Designing a minibinder against a bacterial DNA methylase

This site on a bacterial DNA methylase posed a problem of mixed chemistry. Its largely helical surface placed aromatic and aliphatic side chains beside glutamates, lysines and an arginine, so a binder had to cover greasy patches while leaving charged groups with either a partner or access to water.

Target sequence: MISSDLNQVLYDAPEWCIALIASRLHLVWIATVCGKLKSDFRYSNTLGWNTFPVPKFTDEQLEALSASARRILKCRYSHYPKTIADLYDPNKMPDDLRAVHKENDDLLESMYIGRPFRNDTERLETLFKLYAAKIKTLETASKKKKA

Starting binder, 87 residues: NKKERRKELKKELMEVIKNARIFLKKLAKKTTNKEEKDEMMEIRDKLKDIYDELKENDDKLDELVDEFSEVMDEMIDVLERERKRNQ

Backbone model:
Amino acid sequence: MISSDLNQVLYDAPEWCIALIASRLHLVWIATVCGKLKSDFRYSNTLGWNTFPVPKFTDEQLEALSASARRILKCRYSHYPKTIADLYDPNKMPDDLRAVHKENDDLLESMYIGRPFRNDTERLETLFKLYAAKIKTLETASKKKKA
Amino acid sequence: NKKERRKELKKELMEVIKNARIFLKKLAKKTTNKEEKDEMMEIRDKLKDIYDELKENDDKLDELVDEFSEVMDEMIDVLERERKRNQ
């Protein structure tokens, strides 16, 4: 049954991944490098996520991101029965939800450059630099496994 | 699976290049410094060449990844100068 596979995929995502997926950094990357996303949940790793540069986080950083994700989720629930569509409508988004997203962004961006990014151009500048390093590493690794 | 993994890497890089070129076009329209604007457009041309070579050649991935990295260093340099000018 397809529904049990769906539940496992959705349920198995680490909480720290939710903090990245919810971030401005991830949104800007997807908007720039992916165009339209395909919404087939069997391919939960979209092109955007597969290419998104993620630095090596310490255990302390992973826990901080997980805690931030939990704050976002708790804030969403506190507005029940508002729909996700209402919560994320730019004209209807609650101030406390905006605040927890900003906190998540500041936390994540500090892990990339030690401070929040100033604008989307600076975000992309860093992301492209990290992506170039990532793809070079992946290409090199694909050659070494020849033997 | 090495061959399959390298094909996936190629496809991912081509999509990133395509969209990086779109980003540079939009940024160049906003850029007032003529030299930086020209550099952005030149970088777009280099990315197109890499894209076209990736599309036509299955066996140049390592060379083209190195070229992409060099072009990204150029892009980062021009973006940093444009950002500092506008601070």

The binder met the site with its first and third helices. Each trial mutated the running best, initially this starting design, and every mutation named here belongs to the binder. All structures and effects on binding were computed, and none was tested by experiment.

1. With I76→L in place, the target was predicted to be engaged far worse than by the running best. Either side chain, on helix 3, lay against target E125 and K129. Elsewhere, binder D62 lost its salt bridge to target K143 and binder L9 left target L138, though other contacts formed. The local contacts did not explain so large a drop.

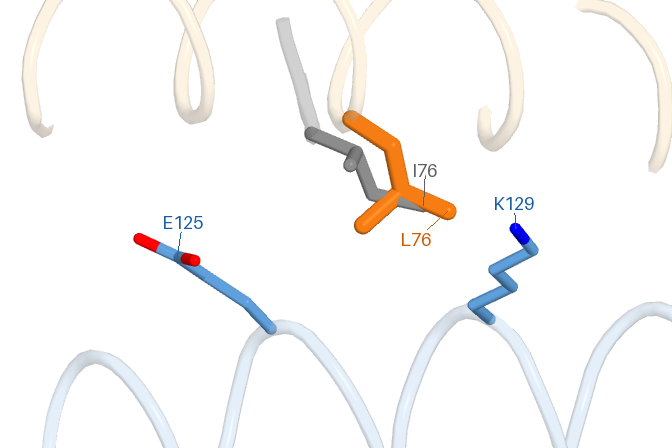
I76→L beside target E125 and K129, with the old side chain gray, the new one orange and target residues blue. Dashes in these pictures mark polar contacts in a single prediction; the discussion ignores those that don't recur across predictions.

2. The E12→Q + N19→F + A20→F + F23→H variant showed sharply reduced predicted binding. The original helix 1 residues had touched target T32, V33, L47, T51, L124 and F128, with binder N19 hydrogen-bonding to the backbone of target V33. The variant could not be placed reliably. Two new phenyl rings may have crowded this face, but no mutation could be blamed individually.

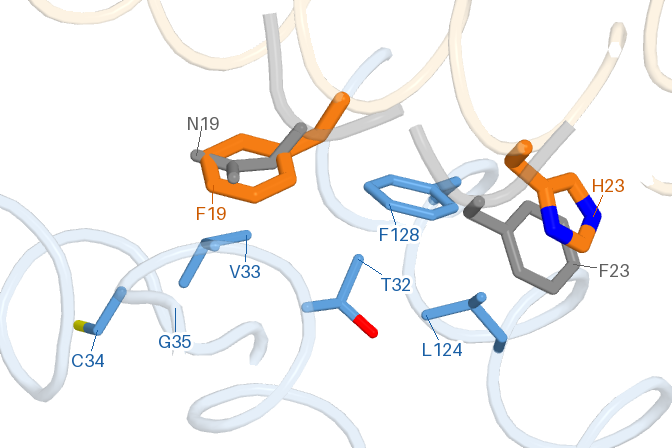
N19→F and F23→H with target T32, V33, C34, G35, L124 and F128.

3. Applied to the running best, L9→N + E12→Q + L61→I + D66→N was roughly binding-neutral in the model and was not kept. Position 9 lost its hold on target I135, L138 and E139, position 61 loosened from target E139, and position 66 lost its salt bridge to target K136. Position 12 kept its partners. New contacts from binder V16 and F23 may have compensated.

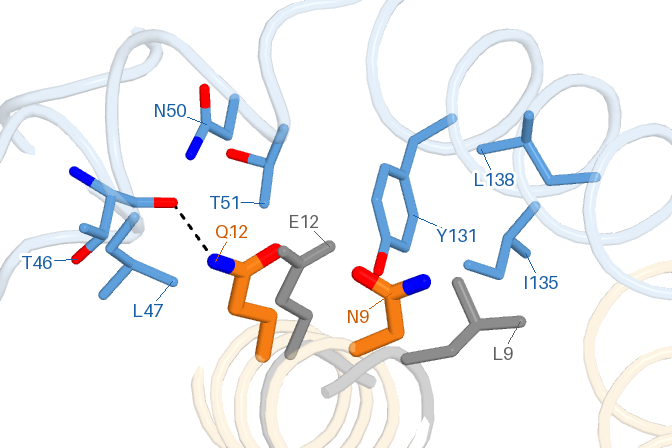
E12→Q and L9→N with target T46, L47, N50, T51, Y131, I135 and L138.

4. It seemed from the prediction that the D62→Q variant bound less strongly than the running best. On helix 3, the aspartate had formed a salt bridge with target K143 while sitting near the like charge of target E139. Glutamine removed that repulsion and kept a hydrogen bond to the lysine, but binder R6 lost contact with target S142. The losses perhaps outweighed the relief.

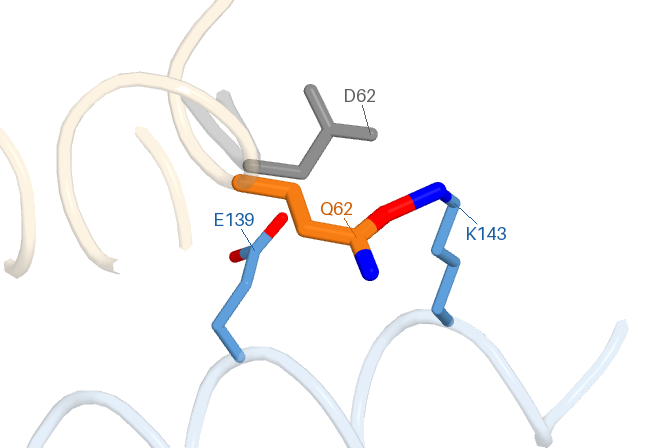
D62→Q with target E139 and K143.

5. When it came to D66→K, predicted binding got better, and this became the running best. Reversing this helix 3 charge broke the salt bridge to target K136 and left the lysine against target E139, near the positive target K143. The binder shifted: its D73 now paired with target K136, while its R6 lost bonds to target E139 and S142. The gain may therefore have come from the whole rearrangement.

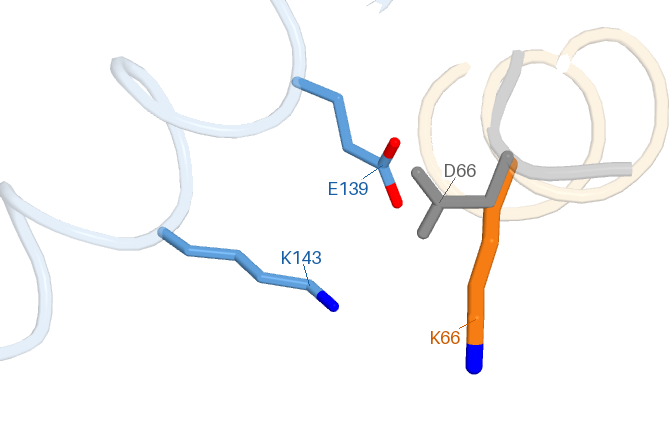
D66→K with target E139 and K143, the old binder overlaid on the new pose.

6. With R83→M in place, modelled engagement of the target was worse than for the running best. Methionine, late in helix 3, still rested against target E122 and E125 but could not replace arginine's salt bridge to the latter. This suggested that charge mattered beside these acidic residues.

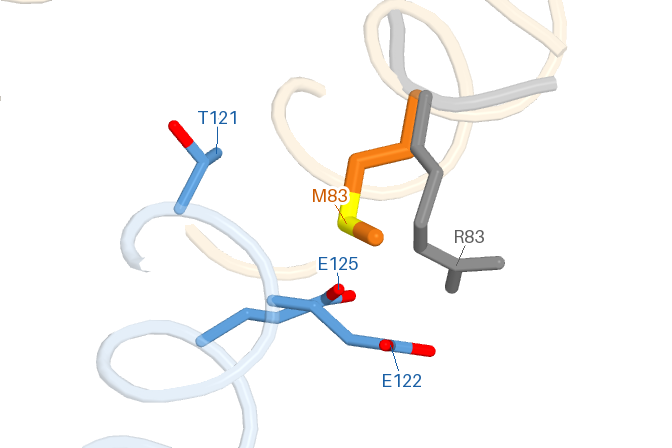
R83→M with target T121, E122 and E125.

7. The L13→F + F23→L + D73→F + Q87→W variant showed greatly reduced computed binding and had no dependable placement. Positions 13 and 87 had only grazed the target. Binder F23, however, had covered target T121, L124 and F128, and binder D73 had paired with target K136. Losing that ring or that charge was a plausible cause, although neither was isolated.

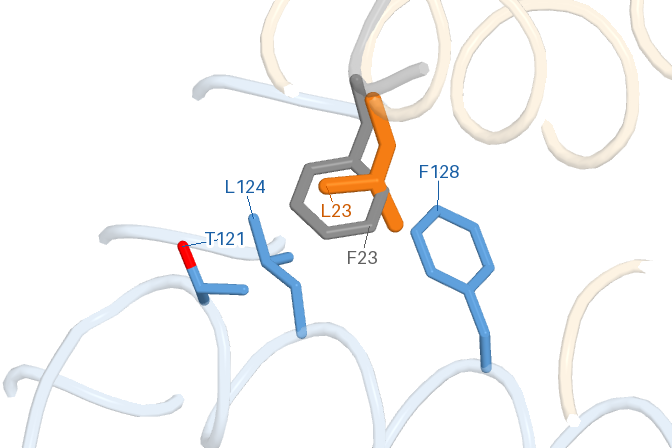
F23→L with target T121, L124 and F128, the variant overlaid on the earlier pose.

8. Applied to the running best, K2→L + K11→Q + E15→D + L27→K strongly disfavored predicted binding. Of these helix 1 residues, only E15 had made substantial contact, with target V33 and L47. Position 2 had been near the like charge of target K145, and the others were marginal. The variant's position was uncertain, and the earlier contacts offered little explanation.

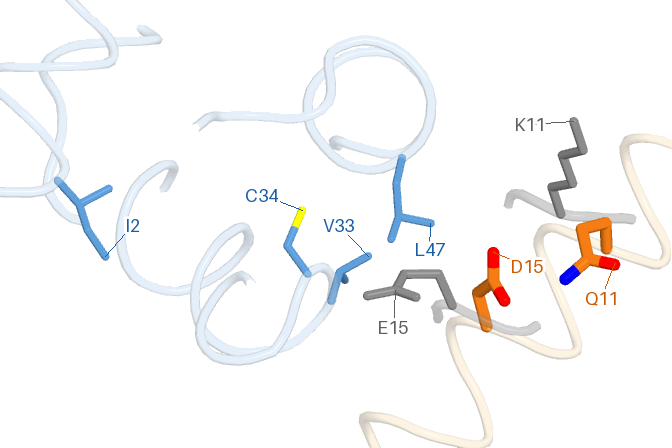
E15→D and K11→Q with target I2, V33, C34 and L47.

9. The F68→Y variant seemed, in the model, to bind far less strongly than the running best. The helix 3 phenylalanine had nestled against target Y131 and I135, whereas the tyrosine variant found no trustworthy arrangement. Tyrosine adds only a hydroxyl, so one possible cause was the cost of burying a polar group without a hydrogen-bond partner.

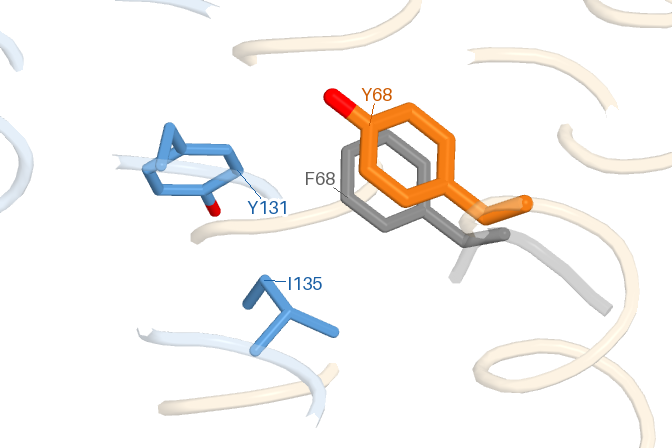
F68→Y with target Y131 and I135.

10. As for E15→P, computed binding got worse. Glutamate had lain along target V33 and L47, but proline made no lasting contact, and neighboring binder V16 lost target F128. Proline lacks the backbone NH that helices use for hydrogen bonding, so it may also have disturbed helix 1.

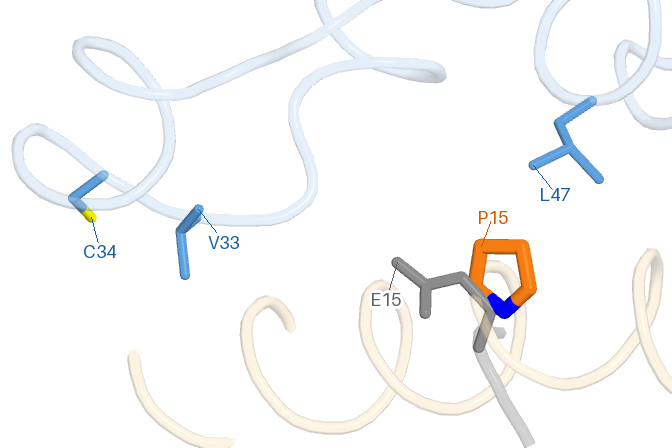
E15→P with target V33, C34 and L47.

11. With F23→H + D62→Q + V65→I + S69→T in place, the target was predicted to be engaged far worse. Histidine retained target L124 and F128 but lost target T121. On helix 3, glutamine hydrogen-bonded to target S142, isoleucine pressed against target I135 and E139, and threonine stayed beside target K136. Despite the added contacts, the design declined, possibly through the more polar ring at position 23 or the lost salt bridge from binder D73 to target K136.

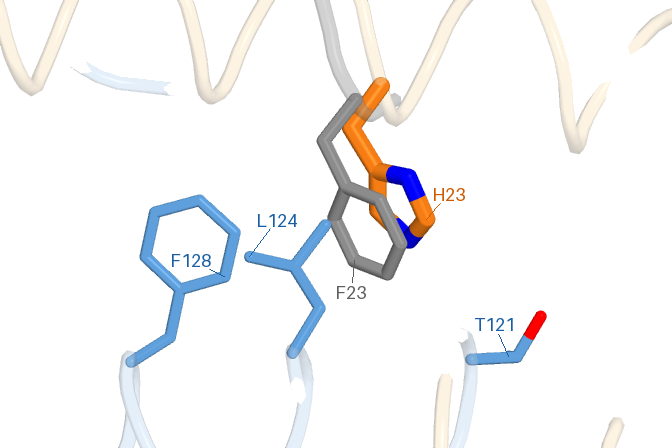
F23→H with target T121, L124 and F128.

12. The E80→N variant showed much weaker modelled binding. This helix 3 glutamate had a salt bridge to target K129 and a backbone hydrogen bond with target E125, despite the latter's like charge. The shorter, neutral asparagine held no stable contact, and binder K66 also left target E139. The lost bonds had probably more than paid for the repulsion.

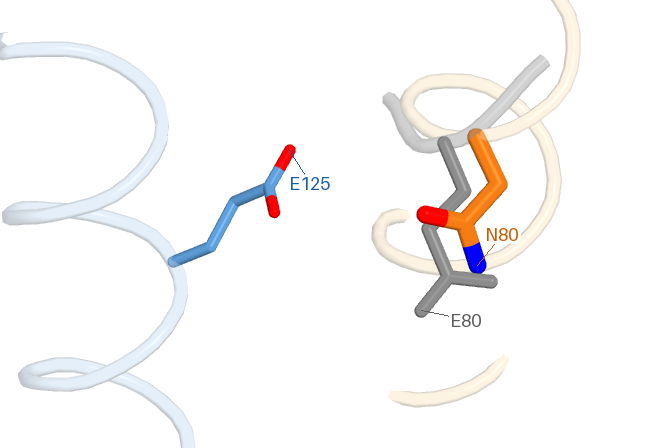
E80→N with target E125, the old binder overlaid on the new pose.

13. Applied to the running best, N19→M favored predicted binding and was carried forward alongside D66→K. Asparagine, on helix 1, had touched target T32 and V33 and hydrogen-bonded to the latter's backbone. Methionine gave up that bond but reached target W29, V33 and F128, while binder I22 picked up target T32. Its flexible, nonpolar chain apparently suited this hydrophobic cluster.

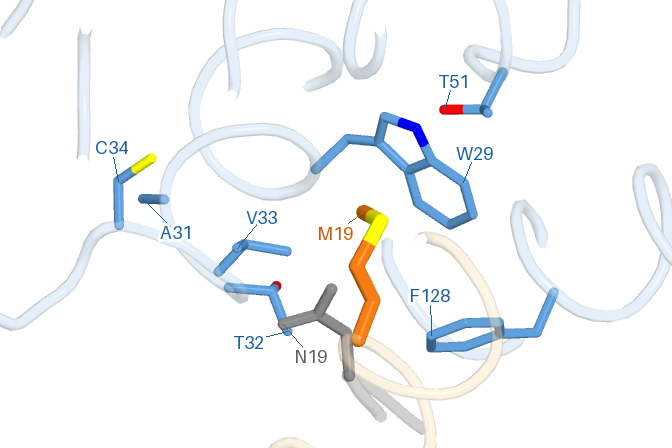
N19→M with target W29, A31, T32, V33, C34, T51 and F128.

14. It seemed from the model that the L27→M variant bound about as strongly as the running best, which stayed unchanged. Methionine turned a glancing contact between helix 1 and target T121 into a fuller one, perhaps too peripheral to matter.

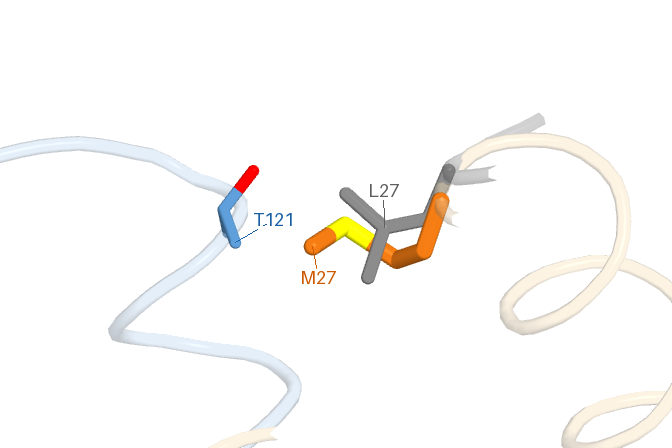
L27→M with target T121.

15. When it came to E12→D + L13→A + F68→W + R83→K, predicted binding got much worse. Aspartate kept target T51, tryptophan kept target Y131 and I135, and alanine lost leucine's faint contact with target I135. Lysine moved the salt bridge from target E125 to E122 and approached the positive target R115. That repulsion, or altered packing at positions 13 and 68, might have been responsible, but the effects could not be separated.

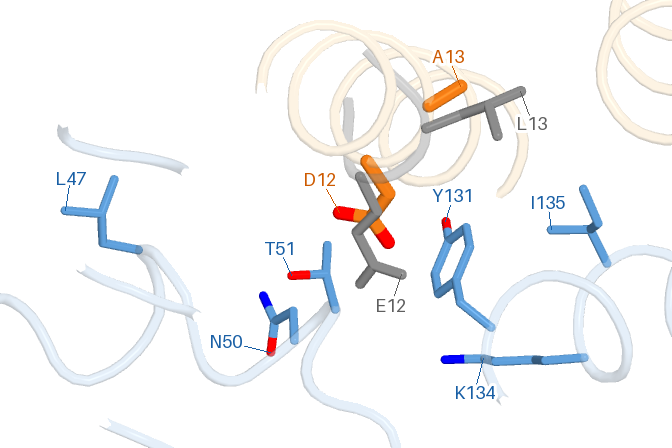
E12→D and L13→A with target L47, N50, T51, Y131, K134 and I135.

16. With V65→I in place, the target was expected to be engaged about as well as by the running best. Both side chains on helix 3 only brushed target I135 and E139. The extra carbon brought no new contact, and the mutation was not kept.

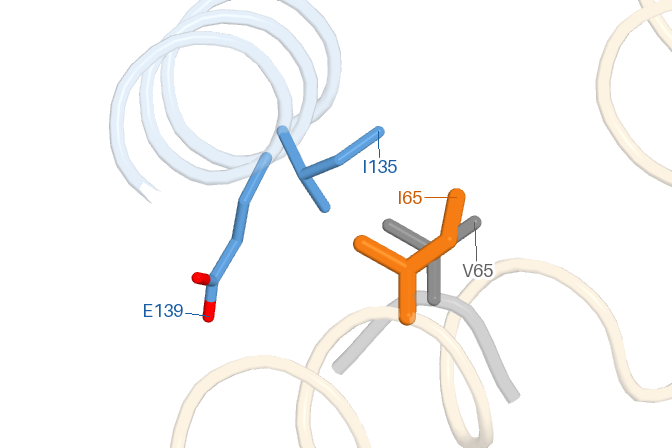
V65→I with target I135 and E139.

17. The I76→L variant showed essentially unchanged predicted binding and was not carried forward. Leucine kept the contact with target K129. Binder E80 lost both its salt bridge to that lysine and its repulsion from target E125, changes that may have partly cancelled. The same mutation had been very costly in trial 1, so its effect depended on the surrounding design.

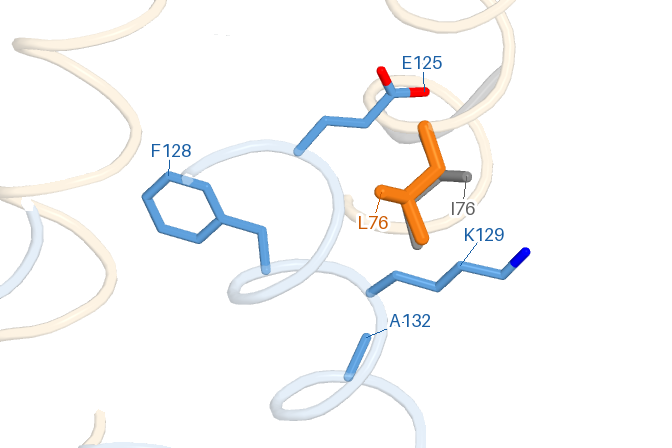
I76→L with target E125, F128, K129 and A132.

18. Applied to the running best, E8→M was about binding-neutral in the prediction and was left behind. This early helix 1 position exchanged a slight contact with target N50 for one with target L47, probably burying too little surface to benefit from a nonpolar side chain.

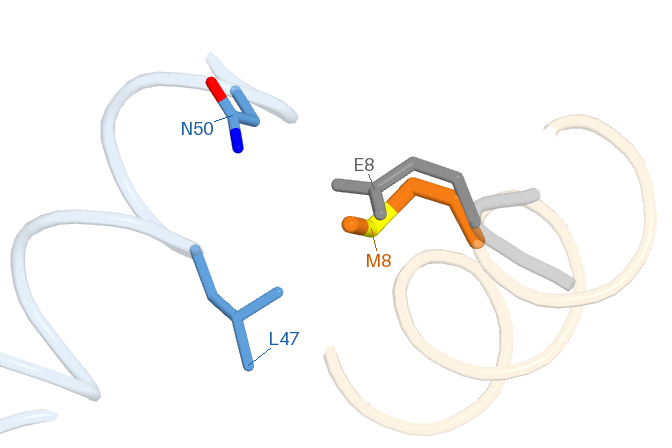
E8→M with target L47 and N50.

19. The M19→N + K66→E + M72→N + Q87→E variant seemed, as modelled, to bind more strongly than the running best, and replaced it. Position 19 lost its aromatic neighbors but recovered the hydrogen bond to the backbone of target V33. Binder E66 formed a salt bridge with target K136. Position 72 gave up target A132 but stayed against target F128 and hydrogen-bonded to its backbone, while binder E87 merely skimmed target R118 and N119. The pose shifted, restoring bonds from binder R6 to target E139 and S142. These polar links may together have outweighed the lost nonpolar contacts, but no single mutation could take the credit.

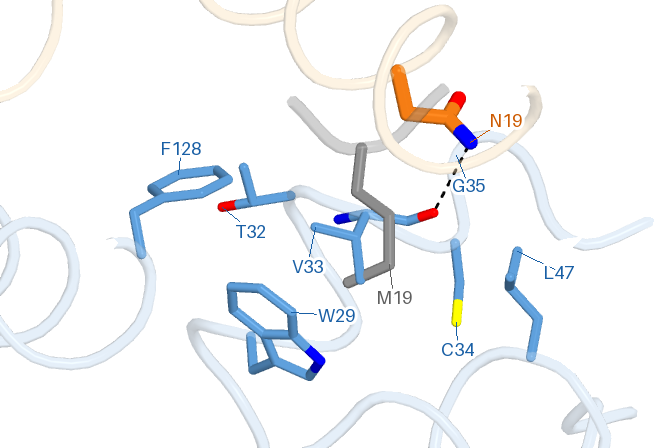
M19→N with target W29, T32, V33, C34, G35, L47 and F128.

The design from trial 19 was the best overall, with a confidently modelled interface and far better predicted binding than the start. Because position 19 had reverted, its net mutations were D66→E + M72→N + Q87→E.

Final binder: NKKERRKELKKELMEVIKNARIFLKKLAKKTTNKEEKDEMMEIRDKLKDIYDELKENDDKLDELVEEFSEVNDEMIDVLERERKRNE

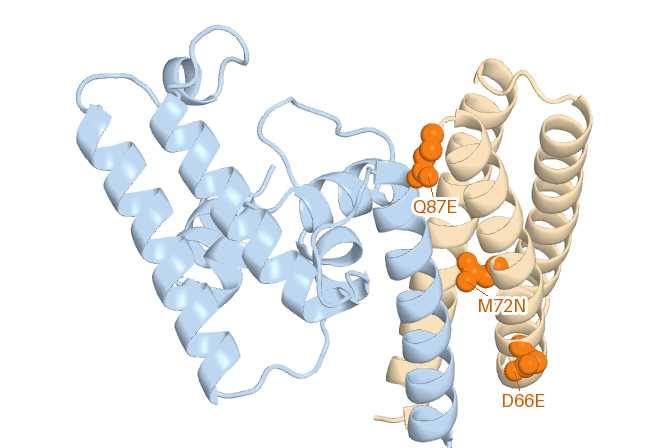
The final complex, with the target pale blue, the binder pale orange and side chains that differ from the start as orange spheres.

For this target, the predictions favored a nonpolar center bordered by well-placed polar groups. On helix 1, binder L9, L13, V16, A20 and F23 covered target V33, L124, F128, Y131, I135 and L138. Binder V65, F68, M75 and I76 extended that surface from helix 3, with phenylalanine clearly preferred to tyrosine at position 68. Asparagines at binder positions 19 and 72 bonded to the target backbone, although methionine at 19 had been the better choice when tested alone in an earlier pose.

Around the center, the favored design paired binder R6 and R83 with target E139 and E125, respectively, and binder D62 and E66 with target K143 and K136. Position 66 accepted either charge, but in every running best some binder acid paired with target K136. The predictions argued against removing the charges at binder positions 62, 80 and 83 or placing proline at 15, and every combination that replaced binder F23 fared badly, though that mutation was never isolated. Nonpolar swaps at the marginal binder positions 8, 27 and 65 offered no computed gain.